Researcher: The target is a polymerase nucleotidyl transferase domain-containing protein from Candidatus Uhrbacteria.

Target sequence: MTRALLEQVRNLQIPLGSYVLFGSAPMGVRGMREIKGVDIVVIPEVFEDFKKKPDWVFEIKPNGSECLRQGSLEMFHGWWPGEWDVAKLIAEADLLEGLPFVRLEEVKRWKQMRNSDKDKVDLQLIASYQGL

Starting nanobody: QVQLQESGGGLVQAGGSLRLSCAASGSISNIILRGWYRQAPGKEREFVAAIFNTGIISYADSVKGRFTISRDNAKNTVYLQMNSLKPEDTAVYYCAVRLEYQRGPGYWGQGTQVTVSS

This is the structural model for those sequences.
Amino acid sequence: MTRALLEQVRNLQIPLGSYVLFGSAPMGVRGMREIKGVDIVVIPEVFEDFKKKPDWVFEIKPNGSECLRQGSLEMFHGWWPGEWDVAKLIAEADLLEGLPFVRLEEVKRWKQMRNSDKDKVDLQLIASYQGL
Amino acid sequence: QVQLQESGGGLVQAGGSLRLSCAASGSISNIILRGWYRQAPGKEREFVAAIFNTGIISYADSVKGRFTISRDNAKNTVYLQMNSLKPEDTAVYYCAVRLEYQRGPGYWGQGTQVTVSS
């Protein structure tokens, strides 16, 4: 499940420096739990390029955020809640299995801000994790 | 085993310009990112700008439109052109590089002081 999803992202061939994987993918690549989709945060140029592709569906989320979807992959040009410097997230990403992931410390901070019931479970998984 | 040498810092009045340089030497074949960070007294080091081996360039929001990063591959040198400088740009500026196998920037220059007077 997780490995197949990460392979789909790899096959998109988005250039290093123009994207980073956020959401639960930084947990999934570390084996903390299975993931059902991948959230891809991109620079605006990449977002506009993918918006032109017929197999990527443009959506506006309830919070007003722009999203492009292809199956279990979602693409954004920002992140919520909080203020996120996408350029910094990209520059400081962990490179794991040839893909750039938002650092786990930032995923923790994001989940602490959102603080849903599912986030509380994820925070326990992060707290017990003893790897990279 | 990467050595980094910064130059170009100094004192400048607000609204002025400076150009920083950072020459890299040593084992440079695996560099994936060349960039600039800065640290003001009493603050954490913060990201300023980076250029990836793919040619993609990123800037912190606070410097976008005022600073320009560029590179000269023949000289293994990255530059930071800083225009419209403000007193809040005052900091020690560090050149940083990241190798493919590293988490985050792995090599740092010694820093160059930039001071912007009002």
């Amino acid at each position: 499940m997780t490995r197949a999803l990460l392979e789909q992202v790899r096959n998109l061939q988005i250039p290093l420096g123009s994207y980073v994987l956020f959401g639960s993918a930084p947990m999934g690549v570390r084996g903390m739990r299975e993931i059902k989709g991948v959230d891809i945060v991109v620079i605006p140029e990449v977002f506009e390029d993918f918006k032109k592709k017929p197999d990527w569906v443009f959506e506006i989320k309830p919070n007003g955020s722009e999203c492009l979807r292809q199956g279990s992959l979602e693409m954004f040009h920002g992140w919520w809640p909080g203020e996120w410097d996408v350029a910094k997230l990209i520059a400081e990403a962990d490179l794991l299995e040839g893909l750039p992931f938002v650092r786990l410390e930032e995923v923790k901070r994001w989940k602490q801000m959102r603080n849903s019931d599912k986030d509380k479970v994820d925070l326990q998984l992060i707290a017990s994790y003893q790897g990279l | 085993q990467v050595q980094l040498q910064e130059s170009g810092g100094g004192l400048v009045q607000a609204g002025g310009s400076l150009r920083l340089s950072c020459a890299a030497s040593g084992s440079i074949s695996n560099i994936i990112l060349r960039g600039w960070y800065r640290q003001a007294p009493g603050k954490e080091r913060e990201f300023v700008a980076a250029i990836f081996n793919t040619g993609i360039i990123s800037y912190a929001d606070s410097v976008k439109g005022r600073f320009t990063i560029s590179r000269d591959n023949a000289k293994n040198t990255v530059y930071l052109q800083m225009n419209s400088l403000k007193p809040e740009d005052t900091a020690v500026y560090y050149c940083a590089v990241r190798l493919e196998y590293q988490r985050g920037p792995g090599y740092w220059g010694q820093g160059t002081q930039v001071t912007v007077s009002s």

Modeller: None of these binders has been made or assayed, so every structure and outcome is a prediction.

Researcher: Numbering sequentially along each chain, what does I32L in the binder's CDR1 do?

Modeller: It scores far above the start and becomes the incumbent. Isoleucine rests against target L16, whereas leucine only grazes it. In the binder's framework, D61 gains a backbone hydrogen bond with target D85, while Y37 loses its bond to target E92. These shifts don't readily explain so large a gain.

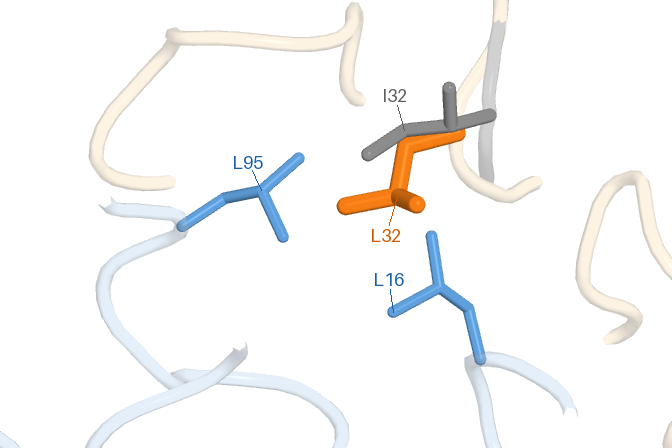
Binder I32L beside target L16 and L95, with the old side chain gray, the new one orange and target residues blue. Throughout, dashed lines are the polar contacts of just the one model drawn; the description keeps to bonds found in a majority of the models.

Researcher: Keeping L32, what about T54R and Y59F in CDR2?

Modeller: The pair scores far below the incumbent, with no reliable placement on the target. Binder T54 lies against target P15 and L16 and hydrogen-bonds to the L16 backbone, while binder Y59 just brushes target A87. Arginine may be too long to reproduce that bond, though neither substitution is isolated.

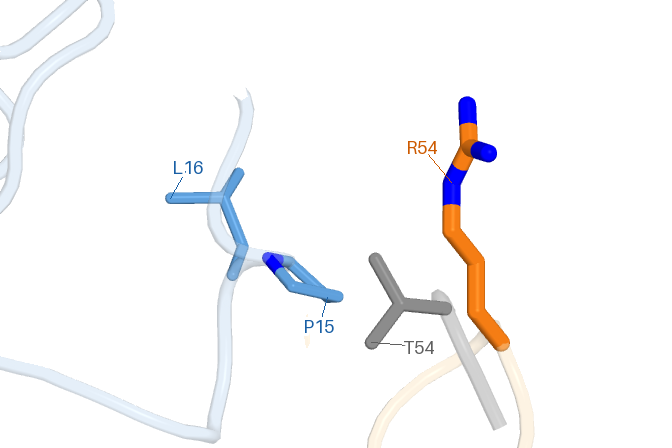
Binder T54R with target P15 and L16.

Researcher: And L33M, F52L, T54I and I56H together?

Modeller: That design scores far below the incumbent, and its binding mode is uncertain. Beforehand, binder L33 meets target A91, binder F52 covers target L16, G17, I90 and A91, and binder I56 lies along target P15, G17 and S18. Reshaping this largely nonpolar contact while removing the binder's T54 hydroxyl probably spoils the fit.

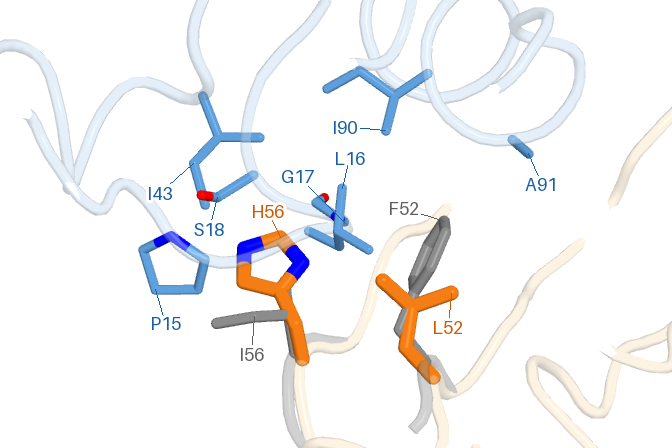
Binder I56H and F52L, overlaid on the earlier pose, near target P15 to S18, I90 and A91.

Researcher: How does L33E with Y59K fare?

Modeller: It scores far below the incumbent and yields no trustworthy complex. Both substitutions add charge, at positions that face target A91 and A87 respectively. Alanine's methyl group suits a leucine neighbour but cannot compensate a charge for losing water, which may be the problem.

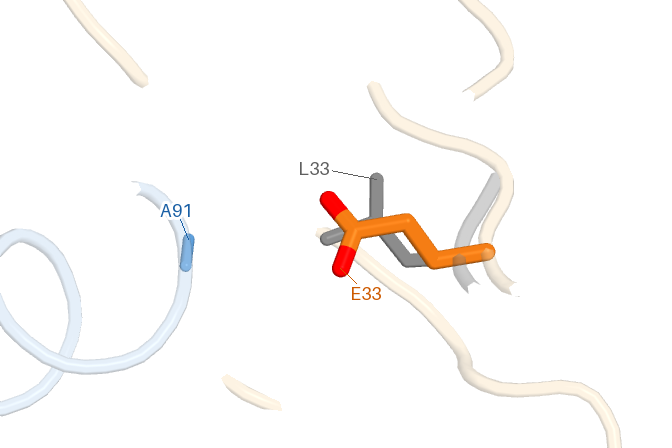
Binder L33E, overlaid on the earlier pose, beside target A91.

Researcher: What about L33H, F52L, T54S and R103Q?

Modeller: This also scores far below the incumbent, with no settled placement. Besides altering the nonpolar patch, it removes binder R103, a CDR3 residue that forms salt bridges with target D94 and E105 despite the nearby positive charges of target R30 and R103. Neutral glutamine cannot form such bridges, but its share of the loss is unknown.

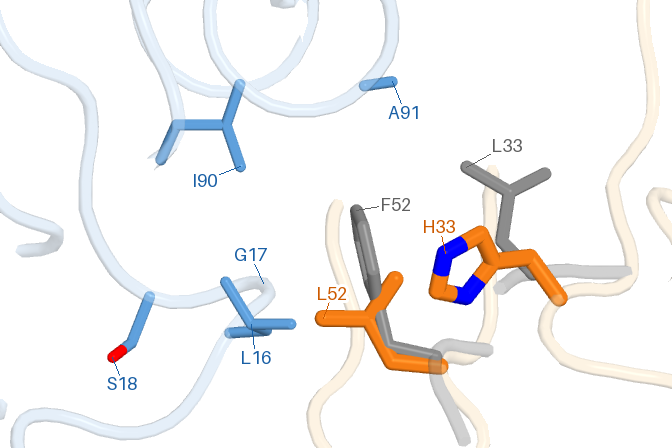
Binder F52L and L33H, overlaid on the earlier pose, near target L16, G17, I90 and A91.

Researcher: Suppose F52E comes with Y59R.

Modeller: The result scores far below the incumbent, and the complex is unresolved. Binder F52 spans the target's L16 loop and the helix carrying I90 and A91. A carboxylate seems a poor replacement for a ring on that greasy surface, although the arginine could contribute too.

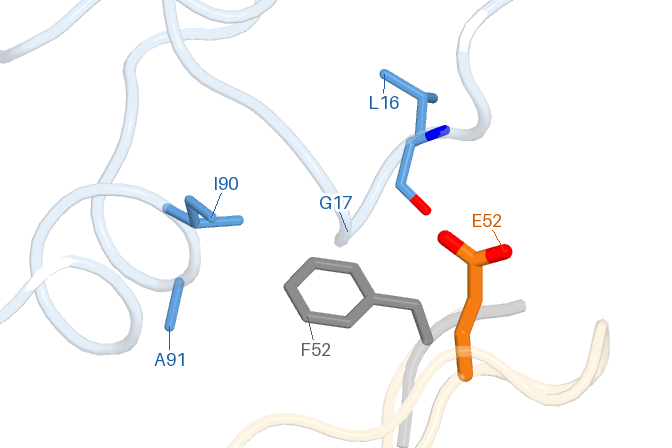
Binder F52E, overlaid on the earlier pose, with target L16, G17, I90 and A91.

Researcher: What happens with T54Q and Y59F?

Modeller: Together they score far below the incumbent. Binder Q54 makes no lasting contact, giving up threonine's packing and its bond to the target L16 backbone. Binder F59 skims target D85 and A87. Binder S58 settles against A87, but binder F52 leaves target A91. The lost hydrogen bond is a plausible cause.

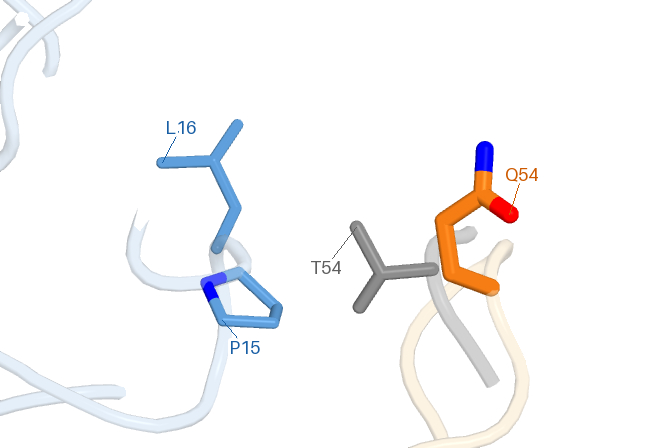
Binder T54Q beside target P15 and L16.

Researcher: And T54L alone?

Modeller: On its own it scores far below the incumbent, leaving no dependable pose. This isolates position 54 as sensitive. Leucine is bulkier than threonine and its side chain cannot hydrogen-bond, suggesting that the backbone at target L16 needs a compact polar partner.

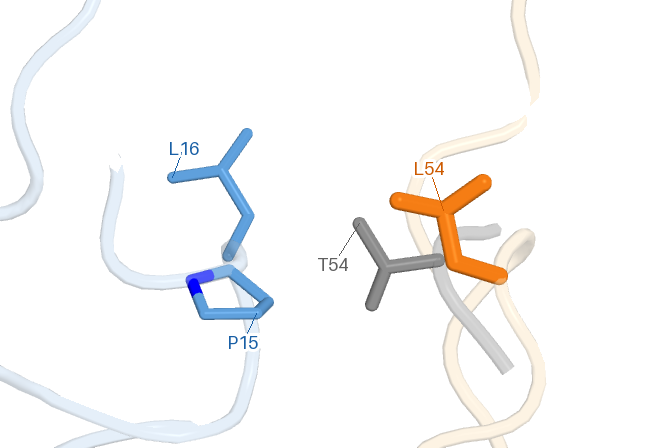
Binder T54L next to target P15 and L16.

Researcher: How about T54K with I56Y?

Modeller: That combination scores far below the incumbent, and its new contacts cannot be trusted. Both original residues sit against the target loop around P15. A long lysine and a broad tyrosine may crowd it, but their effects can't be separated.

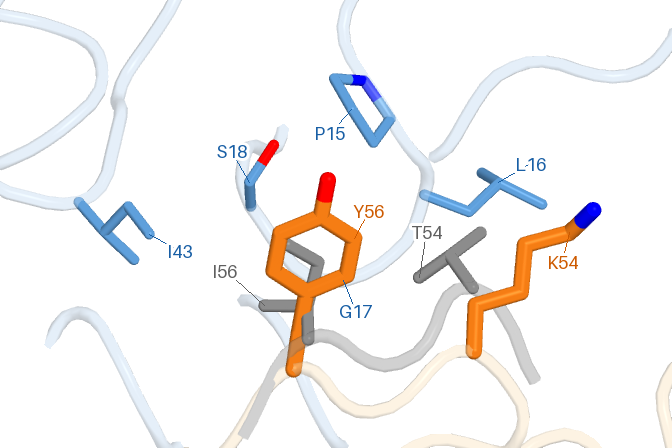
Binder I56Y and T54K with target P15 to S18 and I43.

Researcher: What do F52P, S58A, R98Y and Y101S do?

Modeller: They score far below the incumbent, without a convincing placement. The binder loses both the F52 ring and R98, which hydrogen-bonds to the backbone of target A91 and A93. Those seem likelier causes than the others, since binder S58 only brushes target A87 and binder Y101 has no stable contact.

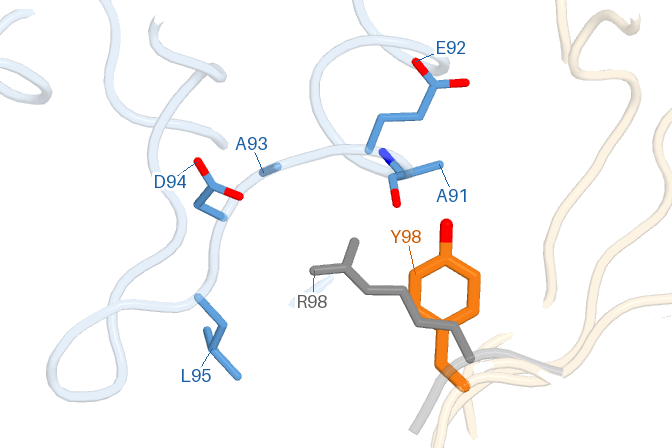
Binder R98Y, overlaid on the earlier pose, beside target A91 to L95.

Researcher: What about just Q102N in CDR3?

Modeller: It scores below the incumbent. Neither glutamine nor the shorter asparagine touches the target consistently, so the contacts don't explain the drop.

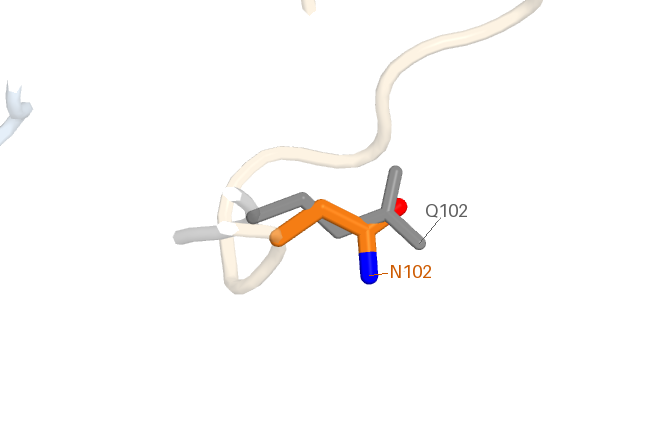
Binder Q102N, with no target residue close enough to draw.

Researcher: And R98D by itself?

Modeller: This design scores far below the incumbent, with no credible complex. Arginine can reach out and donate hydrogen bonds to the backbone carbonyls of target A91 and A93. Aspartate is short, negative and unable to donate, which probably accounts for the loss.

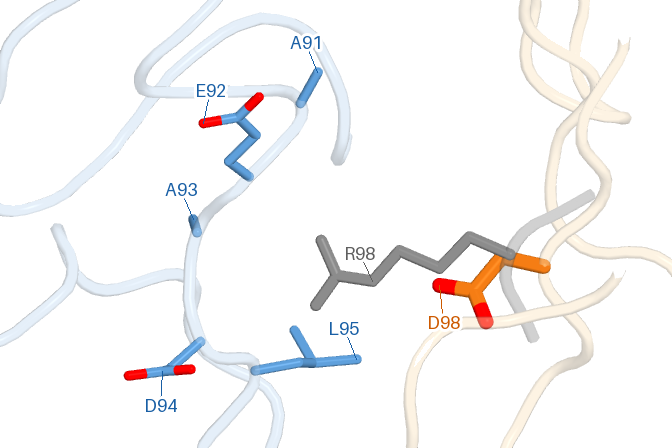
Binder R98D, overlaid on the earlier pose, near target A91 to L95.

Researcher: What if S58L accompanies Q102N?

Modeller: The pair scores above the incumbent, and both are carried forward. Where serine only grazes target A87, binder L58 nestles against A87 and I90, while binder N102 still has no steady partner. Because Q102N alone is unfavorable, the gain points to leucine, presumably through better coverage of the helix's nonpolar face.

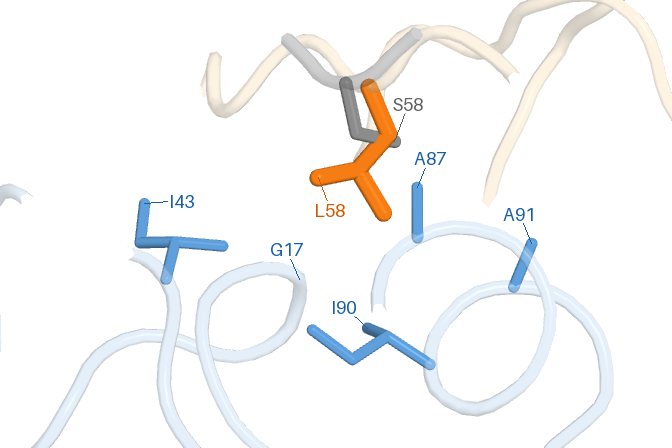
Binder S58L among target G17, I43, A87, I90 and A91.

Researcher: From there, what does E100R in CDR3 do?

Modeller: It scores below the new incumbent. Glutamate lightly touches target L95, and arginine adds only a glancing contact with target L16. Binder Y37 regains its bond to target E92, but binder F52 loses target A91, and binder T54 loses both its packing and its hydrogen bond with L16. The cost may therefore be indirect.

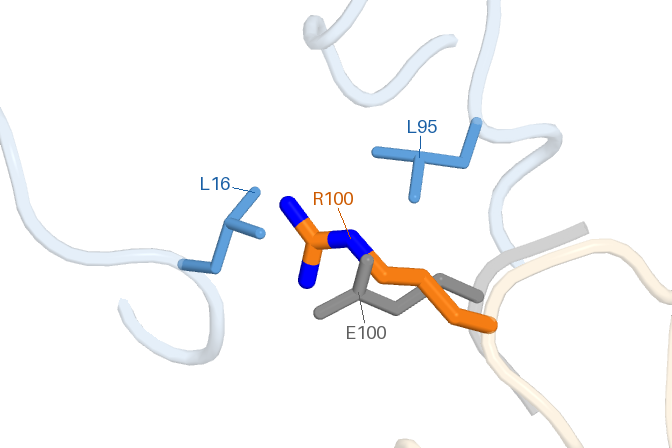
Binder E100R near target L16 and L95.

Researcher: How does N53G in CDR2 compare?

Modeller: It scores about level with the incumbent and is not kept. Neither residue holds a target contact. Binder F52 slips off target A91, suggesting that this particular contact is dispensable.

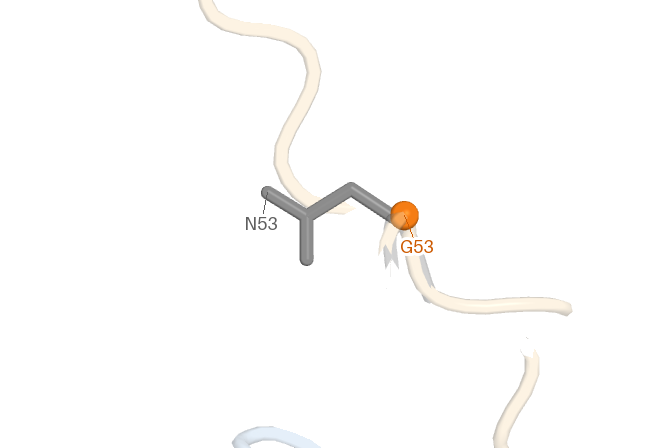
Binder N53G, with no target residue near enough to show.

Researcher: What about F52Y, I56L, Y59N and R98H?

Modeller: That set scores far below the incumbent, and its placement is uncertain. Tyrosine brings a hydroxyl to the nonpolar patch, leucine changes the branching beside target G17, and asparagine replaces a ring that skims target D85 and A87. Histidine lacks arginine's reach toward the target backbone. Any of these could matter.

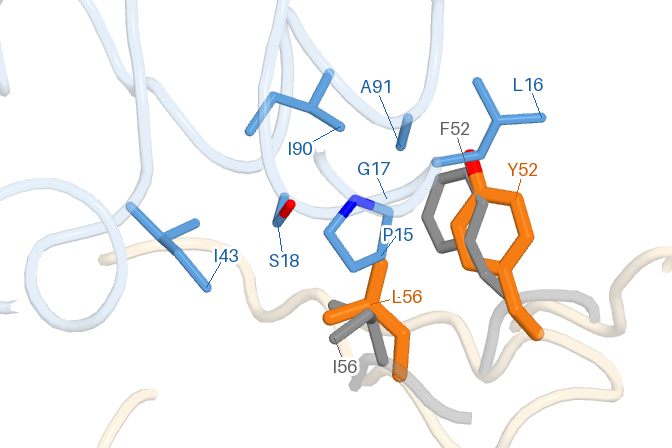
Binder F52Y and I56L, overlaid on the earlier pose, near target P15 to S18, I90 and A91.

Researcher: And I31V, T54N, E100R and Y101T?

Modeller: This design scores above the incumbent and replaces it. Binder N54 keeps the hydrogen bond to the target L16 backbone, though not threonine's packing. Binder V31 and T101, like their predecessors, make no steady contact, and binder R100 grazes target L16 and L95. Binder F52 loses target A91, and binder I56 loses target S18. The retained bond may be why asparagine is tolerated, but the contacts don't explain the gain. No single substitution earns the credit, and E100R alone is unfavorable.

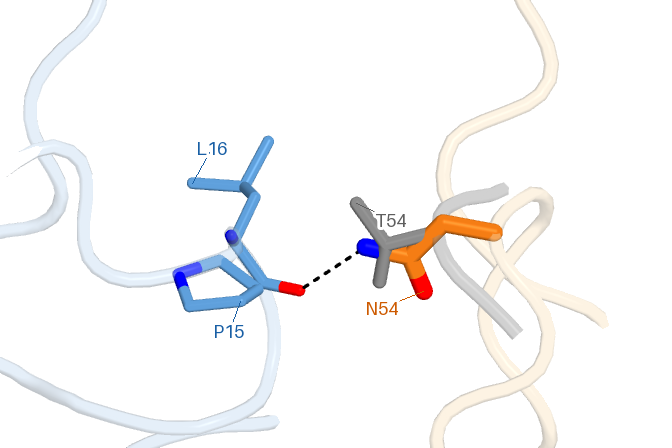
Binder T54N alongside target P15 and L16.

Researcher: Which design is best overall?

Modeller: That one, carrying I31V, I32L, T54N, S58L, E100R, Y101T and Q102N. It scores far above the start, with a confidently predicted interface.

Final sequence: QVQLQESGGGLVQAGGSLRLSCAASGSISNVLLRGWYRQAPGKEREFVAAIFNNGIILYADSVKGRFTISRDNAKNTVYLQMNSLKPEDTAVYYCAVRLRTNRGPGYWGQGTQVTVSS

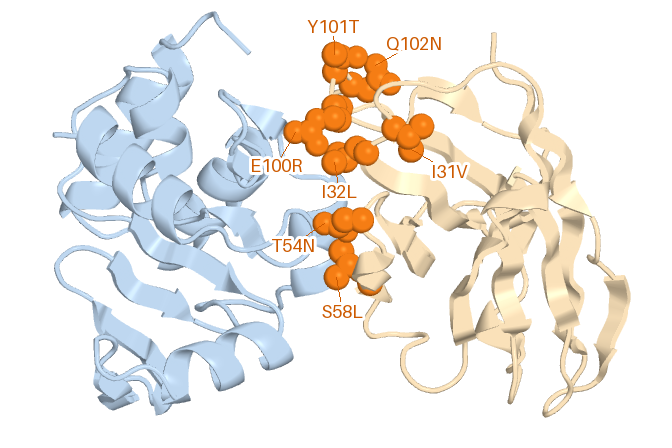
The whole final complex, with the target pale blue, the binder pale orange and side chains that differ from the start as orange spheres.

Researcher: What does this target want from a binder?

Modeller: The predictions favor nonpolar side chains over two neighbouring surfaces. Binder L32, F52 and I56 cover the target loop at L16 and G17, while binder L33, F47 and L58 cover the target helix from A87 to A91. The leucines at 32 and 58 have the clearest support as improvements.

Around that patch, they favor threonine or asparagine at binder 54 to bond with the target L16 backbone, arginine at binder 98 for the backbone of target A91 and A93, and probably arginine at binder 103 for target D94 and E105.

They disfavor leucine at binder 54 and aspartate at 98. On the less direct evidence of combined substitutions, they also argue against long side chains at 54, charges at 33 or 52, and reshaping several nonpolar contacts at once.